Side-chain changes in a minibinder against a Cytophagales HPt domain protein

The target is an HPt domain-containing protein from Cytophagales.

Target sequence, possibly one domain of the protein: MYQLISPQTIIQYFGDDDKEMLQEMVQIILDTNLNDLKHLHPHYEEKDFSSIKKKCHKAKPSMSYVGAVETRKLLEKIESDLENSRPTYEVLLEHIHIIDKELKHFLDNL

Starting minibinder: SQEEFAKLSPEAQEERREFHLFLLIGLIDTMAARAGDNSTLAEKIQKGREFIQAWKEAGLLPSMQEVYDFAKSLFAN

This is the structural model for those sequences.
């Protein structure tokens, strides 16, 4: 079963009448937004909060479209207090690893 | 639905439309990478990118269906 994503929400937003296109769009989320979020530690070390904000902002609709509402809330929390967000990012990172596996499983079962 | 979209705040509407453009650009980039040296497909892809840029400049941020239909039209036989 899916802990963080919602297959129902994904199908609602993306449709399922062209499964190859659905797969391509979900793959874009995997390759861009999730990959970006896995690698924010260097930005925290350099205090490059502008890059953190940009990547979190871009990922918010991606999380909404895959039904990851709780993960979107973490992104909003990070953006609301970037300088103190390192602990929230560690929780987000746990979510991102789970979502990566869940989206891949979703794609394997199309 | 258009009715549910219209009820969103202006900020939420803009977020969704920007995301739809992000997906379209990603789809075109993916198809371009697969096209290799195909000059005819490269021309279609370039025209598609120009259309997307004009769409952005006009403030015409697409629905998800419009993204889907446009991407398919570029690569239909």
């Amino acid at each position: 079963m899916y802990q963080l994503i919602s297959p129902q929400t994904i199908i609602q937003y993306f449709g399922d009448d062209d499964k190859e296109m659905l797969q391509e769009m979900v793959q874009i989320i995997l390759d861009t937004n999730l990959n970006d979020l896995k690698h924010l530690h260097p930005h925290y070390e350099e205090k490059d909060f502008s890059s953190i904000k940009k990547k979190c902002h871009k990922a918010k609709p991606s999380m909404s479209y895959v039904g990851a509402v709780e993960t979107r809330k973490l992104l909003e929390k990070i953006e609301s207090d970037l300088e103190n967000s390192r602990p929230t990012y560690e929780v987000l990172l746990e979510h991102i690893h789970i979502i990566d596996k869940e989206l891949k499983h979703f794609l394997d079962n199309l | 639905s258009q009715e549910e979209f219209a009820k969103l705040s202006p900020e939420a509407q803009e977020e969704r439309r920007e995301f739809h453009l992000f997906l379209l650009i990603g789809l075109i980039d993916t198809m371009a990478a697969r096209a290799g040296d195909n000059s005819t497909l490269a021309e279609k892809i370039q025209k598609g990118r120009e259309f997307i840029q004009a769409w952005k400049e006009a403030g015409l941020l697409p629905s998800m269906q419009e993204v889907y239909d446009f991407a398919k039209s570029l690569f239909a036989n």

Nothing here is measured in a laboratory; all structures and changes in binding are a model's predictions.

The first mutant, Leu23Ser + Tyr68Asn, is predicted to bind far worse than the starting design, which remains the incumbent, the best design so far. Leu23, in binder helix 2, rests against the target's Phe14 and Met25, while Tyr68, in helix 4, covers its Met21 and Met25. The mutant cannot be placed reliably, plausibly because small polar side chains are poor partners for this greasy patch.

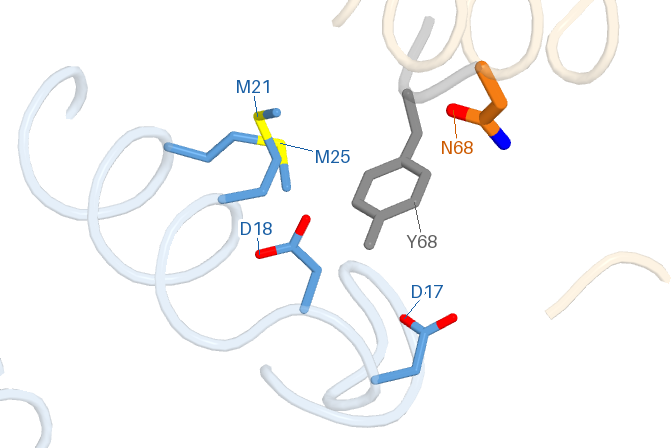
Tyr68Asn overlaid on the incumbent's pose near target Met21 and Met25, with the old side chain gray, the new one orange and target residues blue. The close-ups each come from a single predicted structure, whose polar contacts are dashed; some don't hold up in repeat predictions, and the text doesn't count them.

Phe22Tyr + Leu27Val also binds far worse in the model. Phe22 lies against the target's Ile28, Thr32 and Asn33; tyrosine hydrogen-bonds to Thr32 and Asn33 but gives up Ile28. Leu27 reaches target Met21, Met25 and Ile28, whereas the shorter valine only grazes Met25 and Ile28. The new hydrogen bonds apparently cannot repay the lost nonpolar contact.

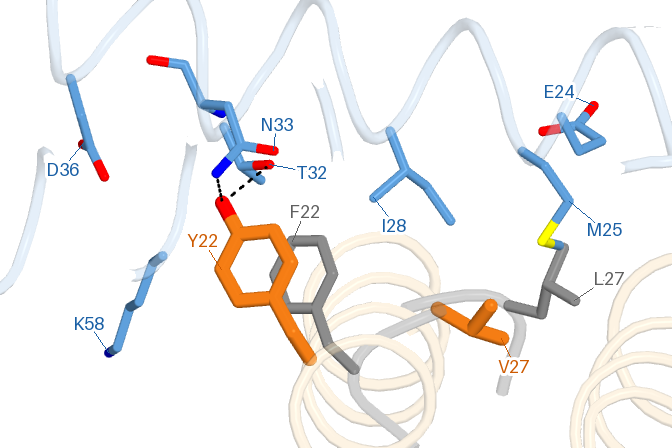
Phe22Tyr + Leu27Val beside target Met25, Ile28, Thr32 and Asn33.

For Met31Trp + Met64Glu, predicted binding is far worse. Met31 has no stable partner, and tryptophan merely brushes the target's Glu24. Glutamate at 64 trades methionine's contact with target Phe14 and Met25 for a hydrogen bond to Tyr65. Putting a charge beside that hydrophobic patch is a likely cost, and binder Leu27 also loses target Met25 and Ile28.

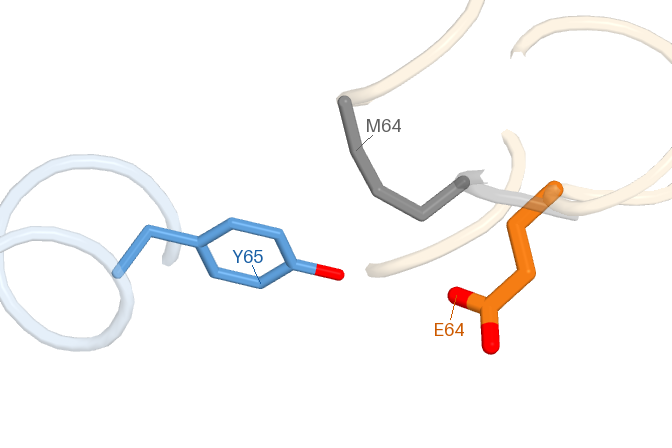
Met64Glu near target Tyr65, with the incumbent overlaid on the mutant's pose.

Phe19Asn + Lys72Arg is expected to bind far worse. Phe19 spans the target's Phe14, Ile29, Pro61, Ser62 and Tyr65, while binder Lys72 only skims target Asp18 and Met21. No dependable pose emerges. Placing a polar amide on a largely nonpolar surface seems more damaging than exchanging one peripheral positive charge for another.

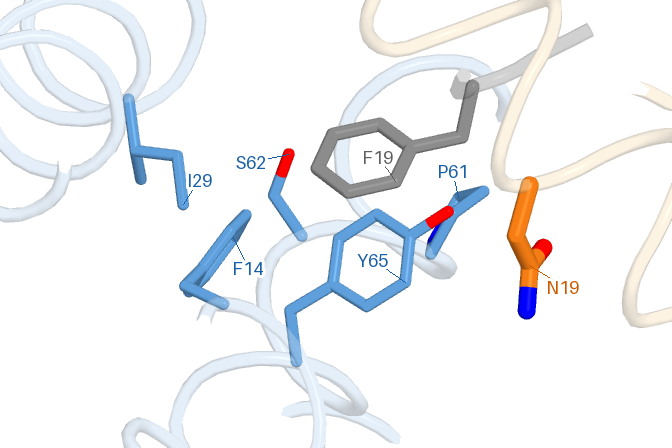
Phe19Asn among target Phe14, Ile29, Pro61, Ser62 and Tyr65.

Arg16Gln + His20Ala leaves predicted binding about the same, and the incumbent stays. Arg16's hydrogen bond to target Tyr13 disappears, as do His20's hydrogen bond and close contact with target Tyr65. Gln16, however, makes its own hydrogen bond to Tyr65, which may compensate.

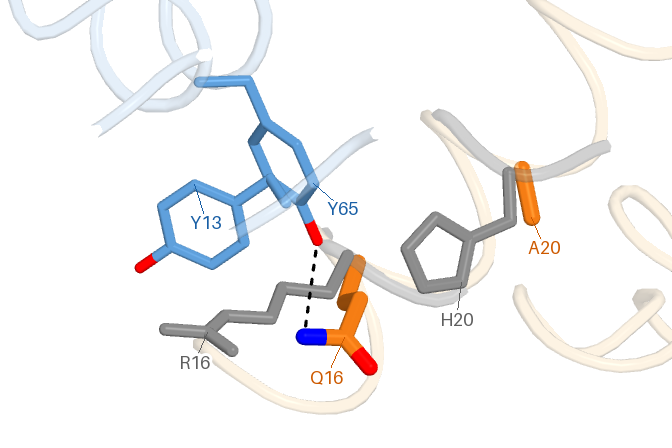
Arg16Gln + His20Ala with target Tyr13 and Tyr65.

Arg16Val + Phe19Val + Lys72Leu is predicted to bind far better and becomes the incumbent. Val16 leans on the target's Tyr65 in place of arginine's bond to Tyr13. Val19 keeps only target Pro61 and Tyr65, and Leu72 has no lasting contact. Elsewhere, binder Leu23 gains target Ile28, and binder Met64 gains target Met21 and Tyr65. A smaller residue at 19 may let the helices settle more snugly, though this mutant alone cannot assign the credit.

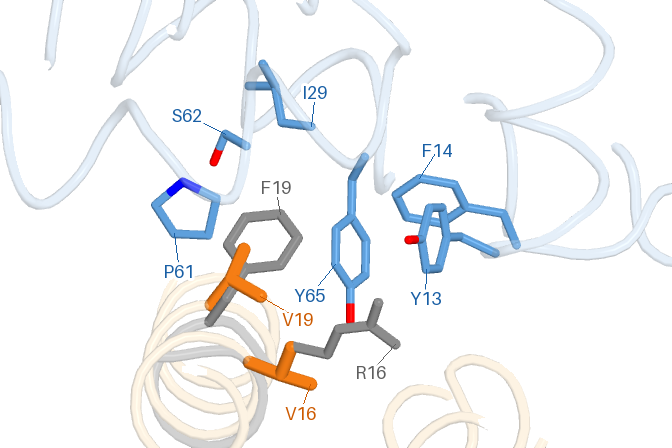
Arg16Val + Phe19Val with target Tyr13, Phe14, Pro61 and Tyr65.

Against this new incumbent, Val16Arg + His20Ala is computed to bind far worse. Both positions lose the target's Tyr65, and arginine only brushes the target stretch from Ile11 to Gly15. The binder shifts, and its Glu15 parts from target Pro61 and Arg72. A hold on Tyr65 from this part of helix 2 may help keep it aligned.

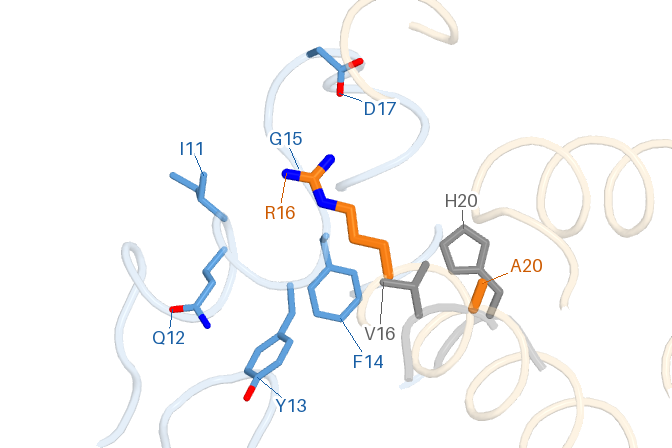
Val16Arg + His20Ala near target Ile11 through Gly15, with the incumbent overlaid on the mutant's pose.

With Glu15Phe + Glu18Arg, modelled binding is far worse. Glu15 sits against the target's Pro61 and forms a salt bridge with its Arg72, while Glu18 hydrogen-bonds to target His57. The mutant has no trustworthy pose. Removing both acids and adding a positive charge probably suits this basic part of the target poorly.

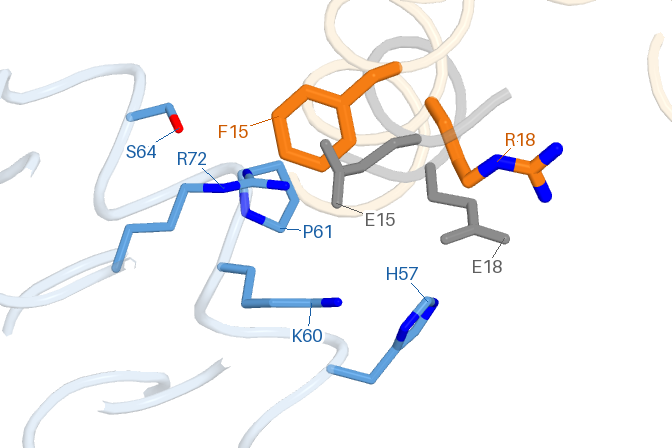
Glu15Phe + Glu18Arg overlaid on the incumbent's pose near target His57, Pro61 and Arg72.

Phe22Asn + Arg34Pro binds worse in the prediction. Asparagine replaces the ring's broad contact with a light touch on target Ile28 and Lys58. Proline removes Arg34's salt bridge to target Glu24 and, lacking a backbone amide hydrogen, may also disturb helix 2. Either mutation could account for the decline.

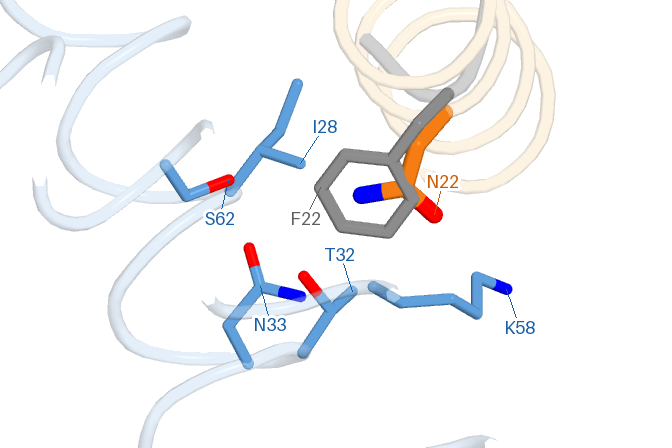
Phe22Asn beside target Ile28, Thr32, Asn33 and Lys58.

Val16Arg + Leu72Lys is expected to bind better and is carried forward. Arg16 keeps valine's contact with target Tyr65 and also lies along target Tyr13, hydrogen-bonding to it. That is the likelier source of the gain, since neither residue at 72 steadily touches the target. Both mutations restore starting residues, so the new incumbent isolates Phe19Val as the source of its large predicted advantage over the start.

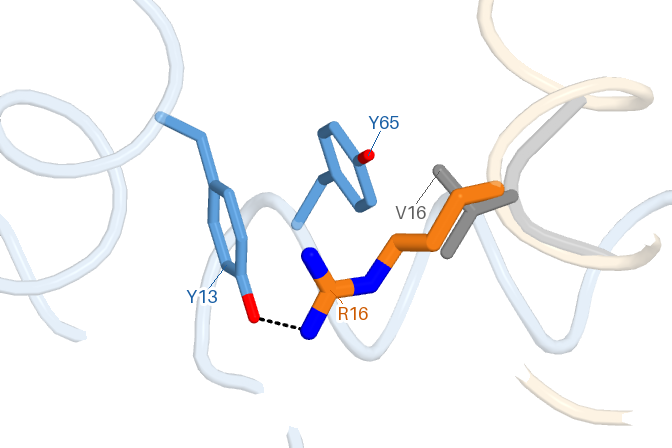
Val16Arg with target Tyr13 and Tyr65.

The model has Val19Phe + His20Ala + Asn38Asp binding far worse than this incumbent. Phenylalanine adds target Phe14 and Ser62 to valine's partners, but the binder moves, Ala20 loses target Tyr65, and Arg16 no longer lies against target Tyr13 and Tyr65. Binder loop position 38 has no stable contact in either form. More contact at one position can come with less at its neighbours.

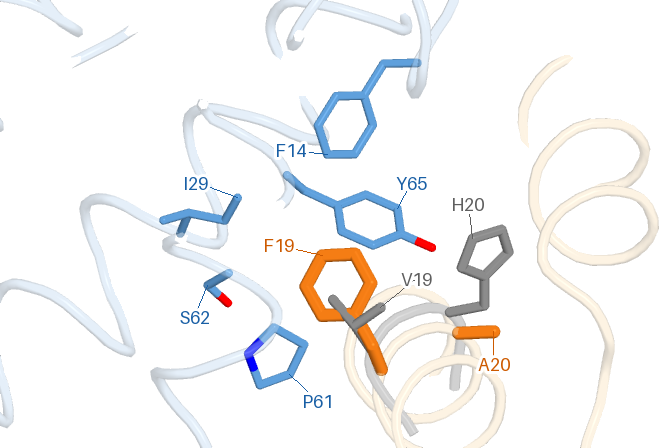
Val19Phe + His20Ala with target Phe14, Pro61, Ser62 and Tyr65.

Phe22Tyr + Arg34Lys + Tyr68Phe is predicted to bind far worse. In the incumbent, Phe22 nestles among target Ile28, Thr32, Asn33 and Lys58, Arg34 pairs with target Glu24, and Tyr68 meets target Met21. Each exchange is chemically conservative, yet together they leave no reliable pose, so the contacts cannot say which matters most.

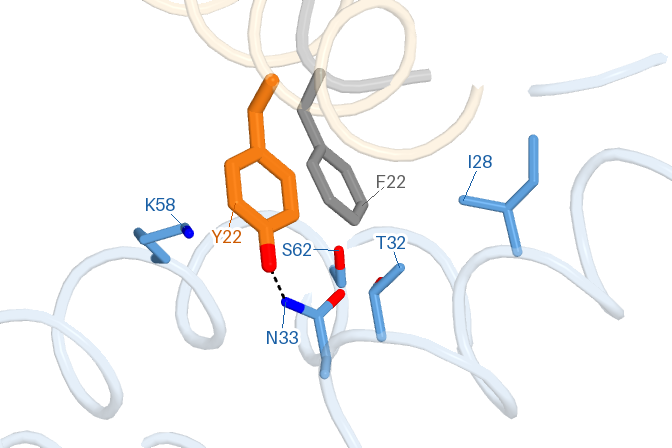
Phe22Tyr among target Ile28, Thr32, Asn33 and Lys58.

Computed binding is worse for Glu4Pro + Glu15Arg + Phe22Ile. Position 4, in binder helix 1, has no steady partner before or after. The binder adopts a different pose: Arg15 meets the target's Tyr13 instead of Pro61 and Arg72, and Ile22 leaves the patch around target Thr32 for Tyr65. Repulsion between Arg15 and target Arg72 may encourage the move.

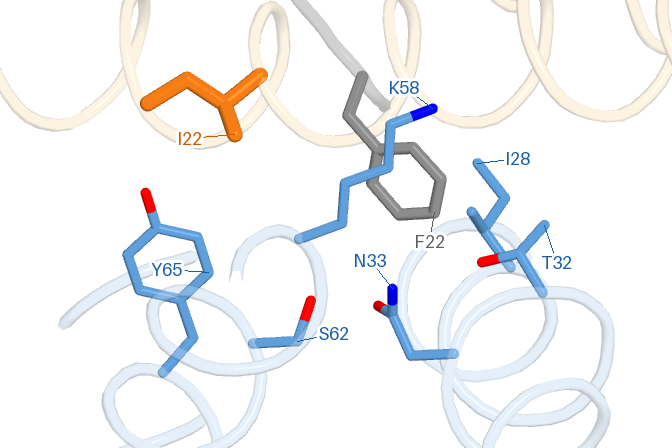
Phe22Ile with target Ile28, Thr32, Asn33 and Tyr65.

Val19Phe + Asn38Asp gives far worse predicted binding. This time His20 is retained, and the ring adds target Ile29 and Ser62 to valine's contacts. Yet Arg16 again loses its close fit against target Tyr13 and Tyr65, and Leu23 loses target Phe14. With position 38 still making no stable contact, bulk at 19 is the probable cause.

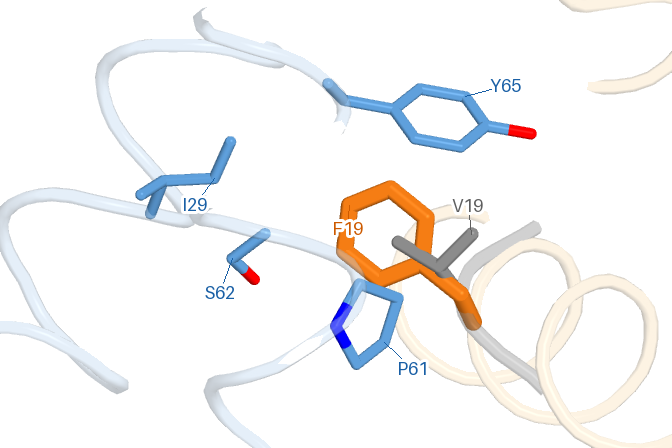
Val19Phe beside target Ile29, Pro61, Ser62 and Tyr65.

Arg16Lys + Phe22Tyr is modelled as binding far worse. Lysine keeps the charge but only grazes target Tyr13 and Tyr65, suggesting that arginine's flat, hydrogen-bonding tip offers more than charge. Tyr22 retains just target Lys58 from phenylalanine's partners, so the added hydroxyl may fit this site badly.

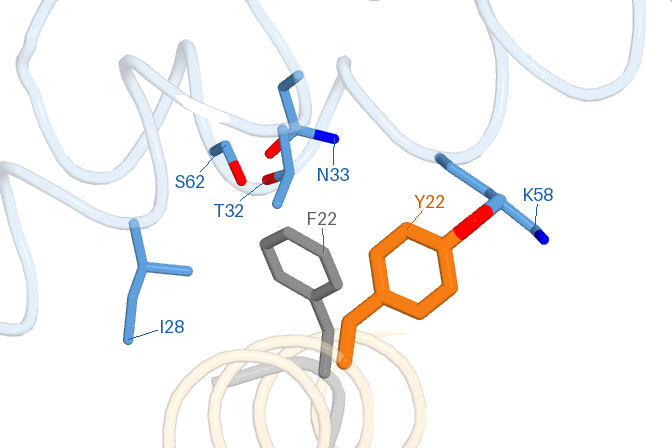
Phe22Tyr with target Ile28, Thr32, Asn33, Lys58 and Ser62.

For Arg16Gly + Phe22Leu + Leu23Phe, the prediction is far worse binding. Glycine, which tends to loosen helices, scarcely reaches target Tyr13. The pose shifts, with Leu22 leaving the ring's site for target Pro61, and Phe23 keeping target Met25 but exchanging Phe14 and Ile28 for Ile29 and Tyr65. Binder Arg34 loses its salt bridge too. Shape seems to matter even among hydrophobic residues.

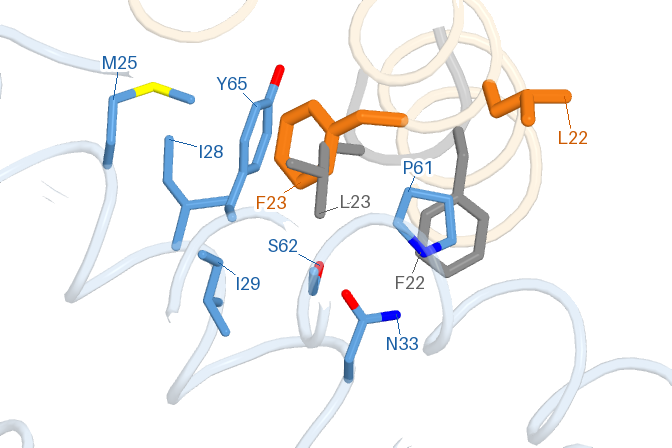
Phe22Leu + Leu23Phe near target Met25, Ile29, Pro61 and Tyr65, with the incumbent overlaid on the mutant's pose.

Glu15Arg + Arg16Pro + Leu27Ala is expected to bind far worse. No convincing pose is found, but the old contacts suggest reasons. Arg15 reverses the charge facing target Arg72, proline puts a helix breaker where arginine engaged target Tyr13 and Tyr65, and alanine is probably too short to replace leucine against target Met25 and Ile28.

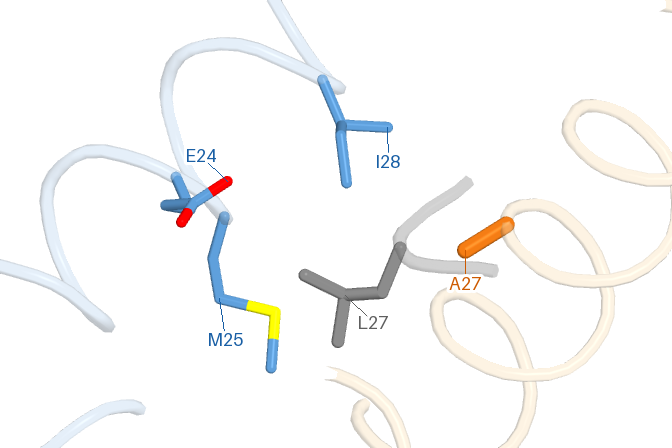
Leu27Ala overlaid on the incumbent's pose near target Glu24, Met25 and Ile28.

Glu4Arg + Gly26Pro + Tyr68Arg binds far worse in the model. Position 4 still has no partner, and Pro26 presses on target Ile28, which glycine hardly reached. Arg68 keeps target Met21 and adds salt bridges to Asp18, Glu20 and Glu24. However, the binder shifts, separating its Glu15 from target Pro61 and Arg72 and breaking Arg16's bond to target Tyr13. A proline within helix 2, the pull of the new charges, or both may be responsible.

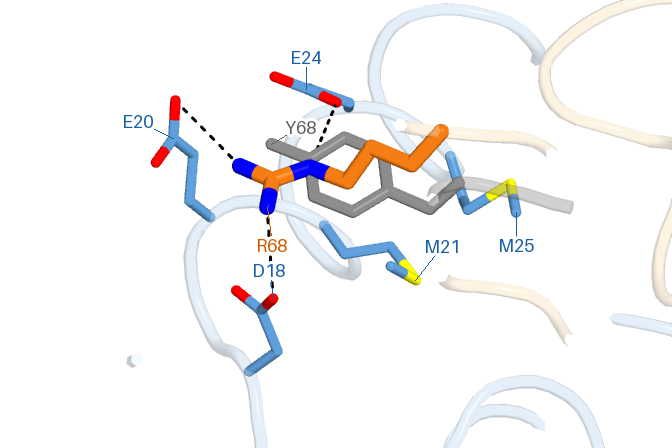
Tyr68Arg among target Asp18, Glu20, Met21 and Glu24.

The best design overall is the incumbent left by Val16Arg + Leu72Lys. It differs from the start only by Phe19Val, is predicted to bind far better, and has a confidently modelled interface.

Final sequence: SQEEFAKLSPEAQEERREVHLFLLIGLIDTMAARAGDNSTLAEKIQKGREFIQAWKEAGLLPSMQEVYDFAKSLFAN

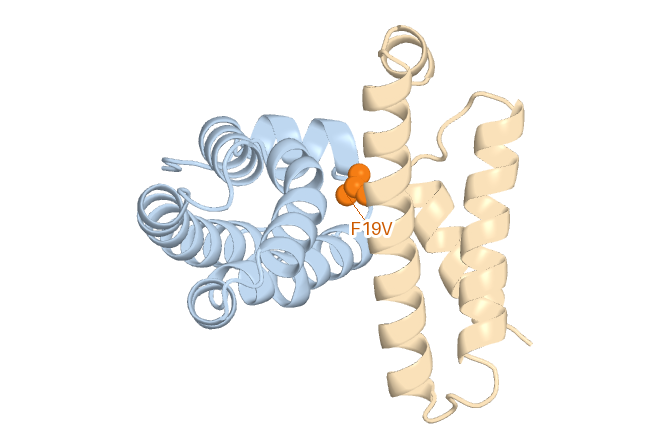
The whole final complex, with the target pale blue, the binder pale orange and the Phe19Val side chain as orange spheres.

The predictions favor a binder with a closely fitted nonpolar centre. On helix 2, that means a small hydrophobic valine at 19 against target Pro61 and Tyr65, phenylalanine at 22 among target Ile28, Thr32, Asn33 and Lys58, and leucines at 23 and 27 over target Met25 and Ile28. From helix 4, Met64, Val67 and Tyr68 together cover the patch formed by the target's Phe14, Met21 and Met25.

Around this centre, the predictions favor matched polar partners: binder Glu15 with target Arg72, Arg16 with target Tyr13, Glu18 with target His57, His20 with target Tyr65, Arg34 with target Glu24, and Gln65 with target Asp18. Position 16 shows some latitude, with valine or glutamine workable in particular combinations.

They disfavor phenylalanine or asparagine at 19, replacing Phe22 even with tyrosine, shrinking the central leucines, adding polar groups at 23, 64 or 68, losing the acid at 15, and putting proline in helix 2. Apart from Phe19Val, these preferences are inferred from contacts and combined mutations. Throughout, a side chain's new contacts need weighing against what the rest of the interface gives up.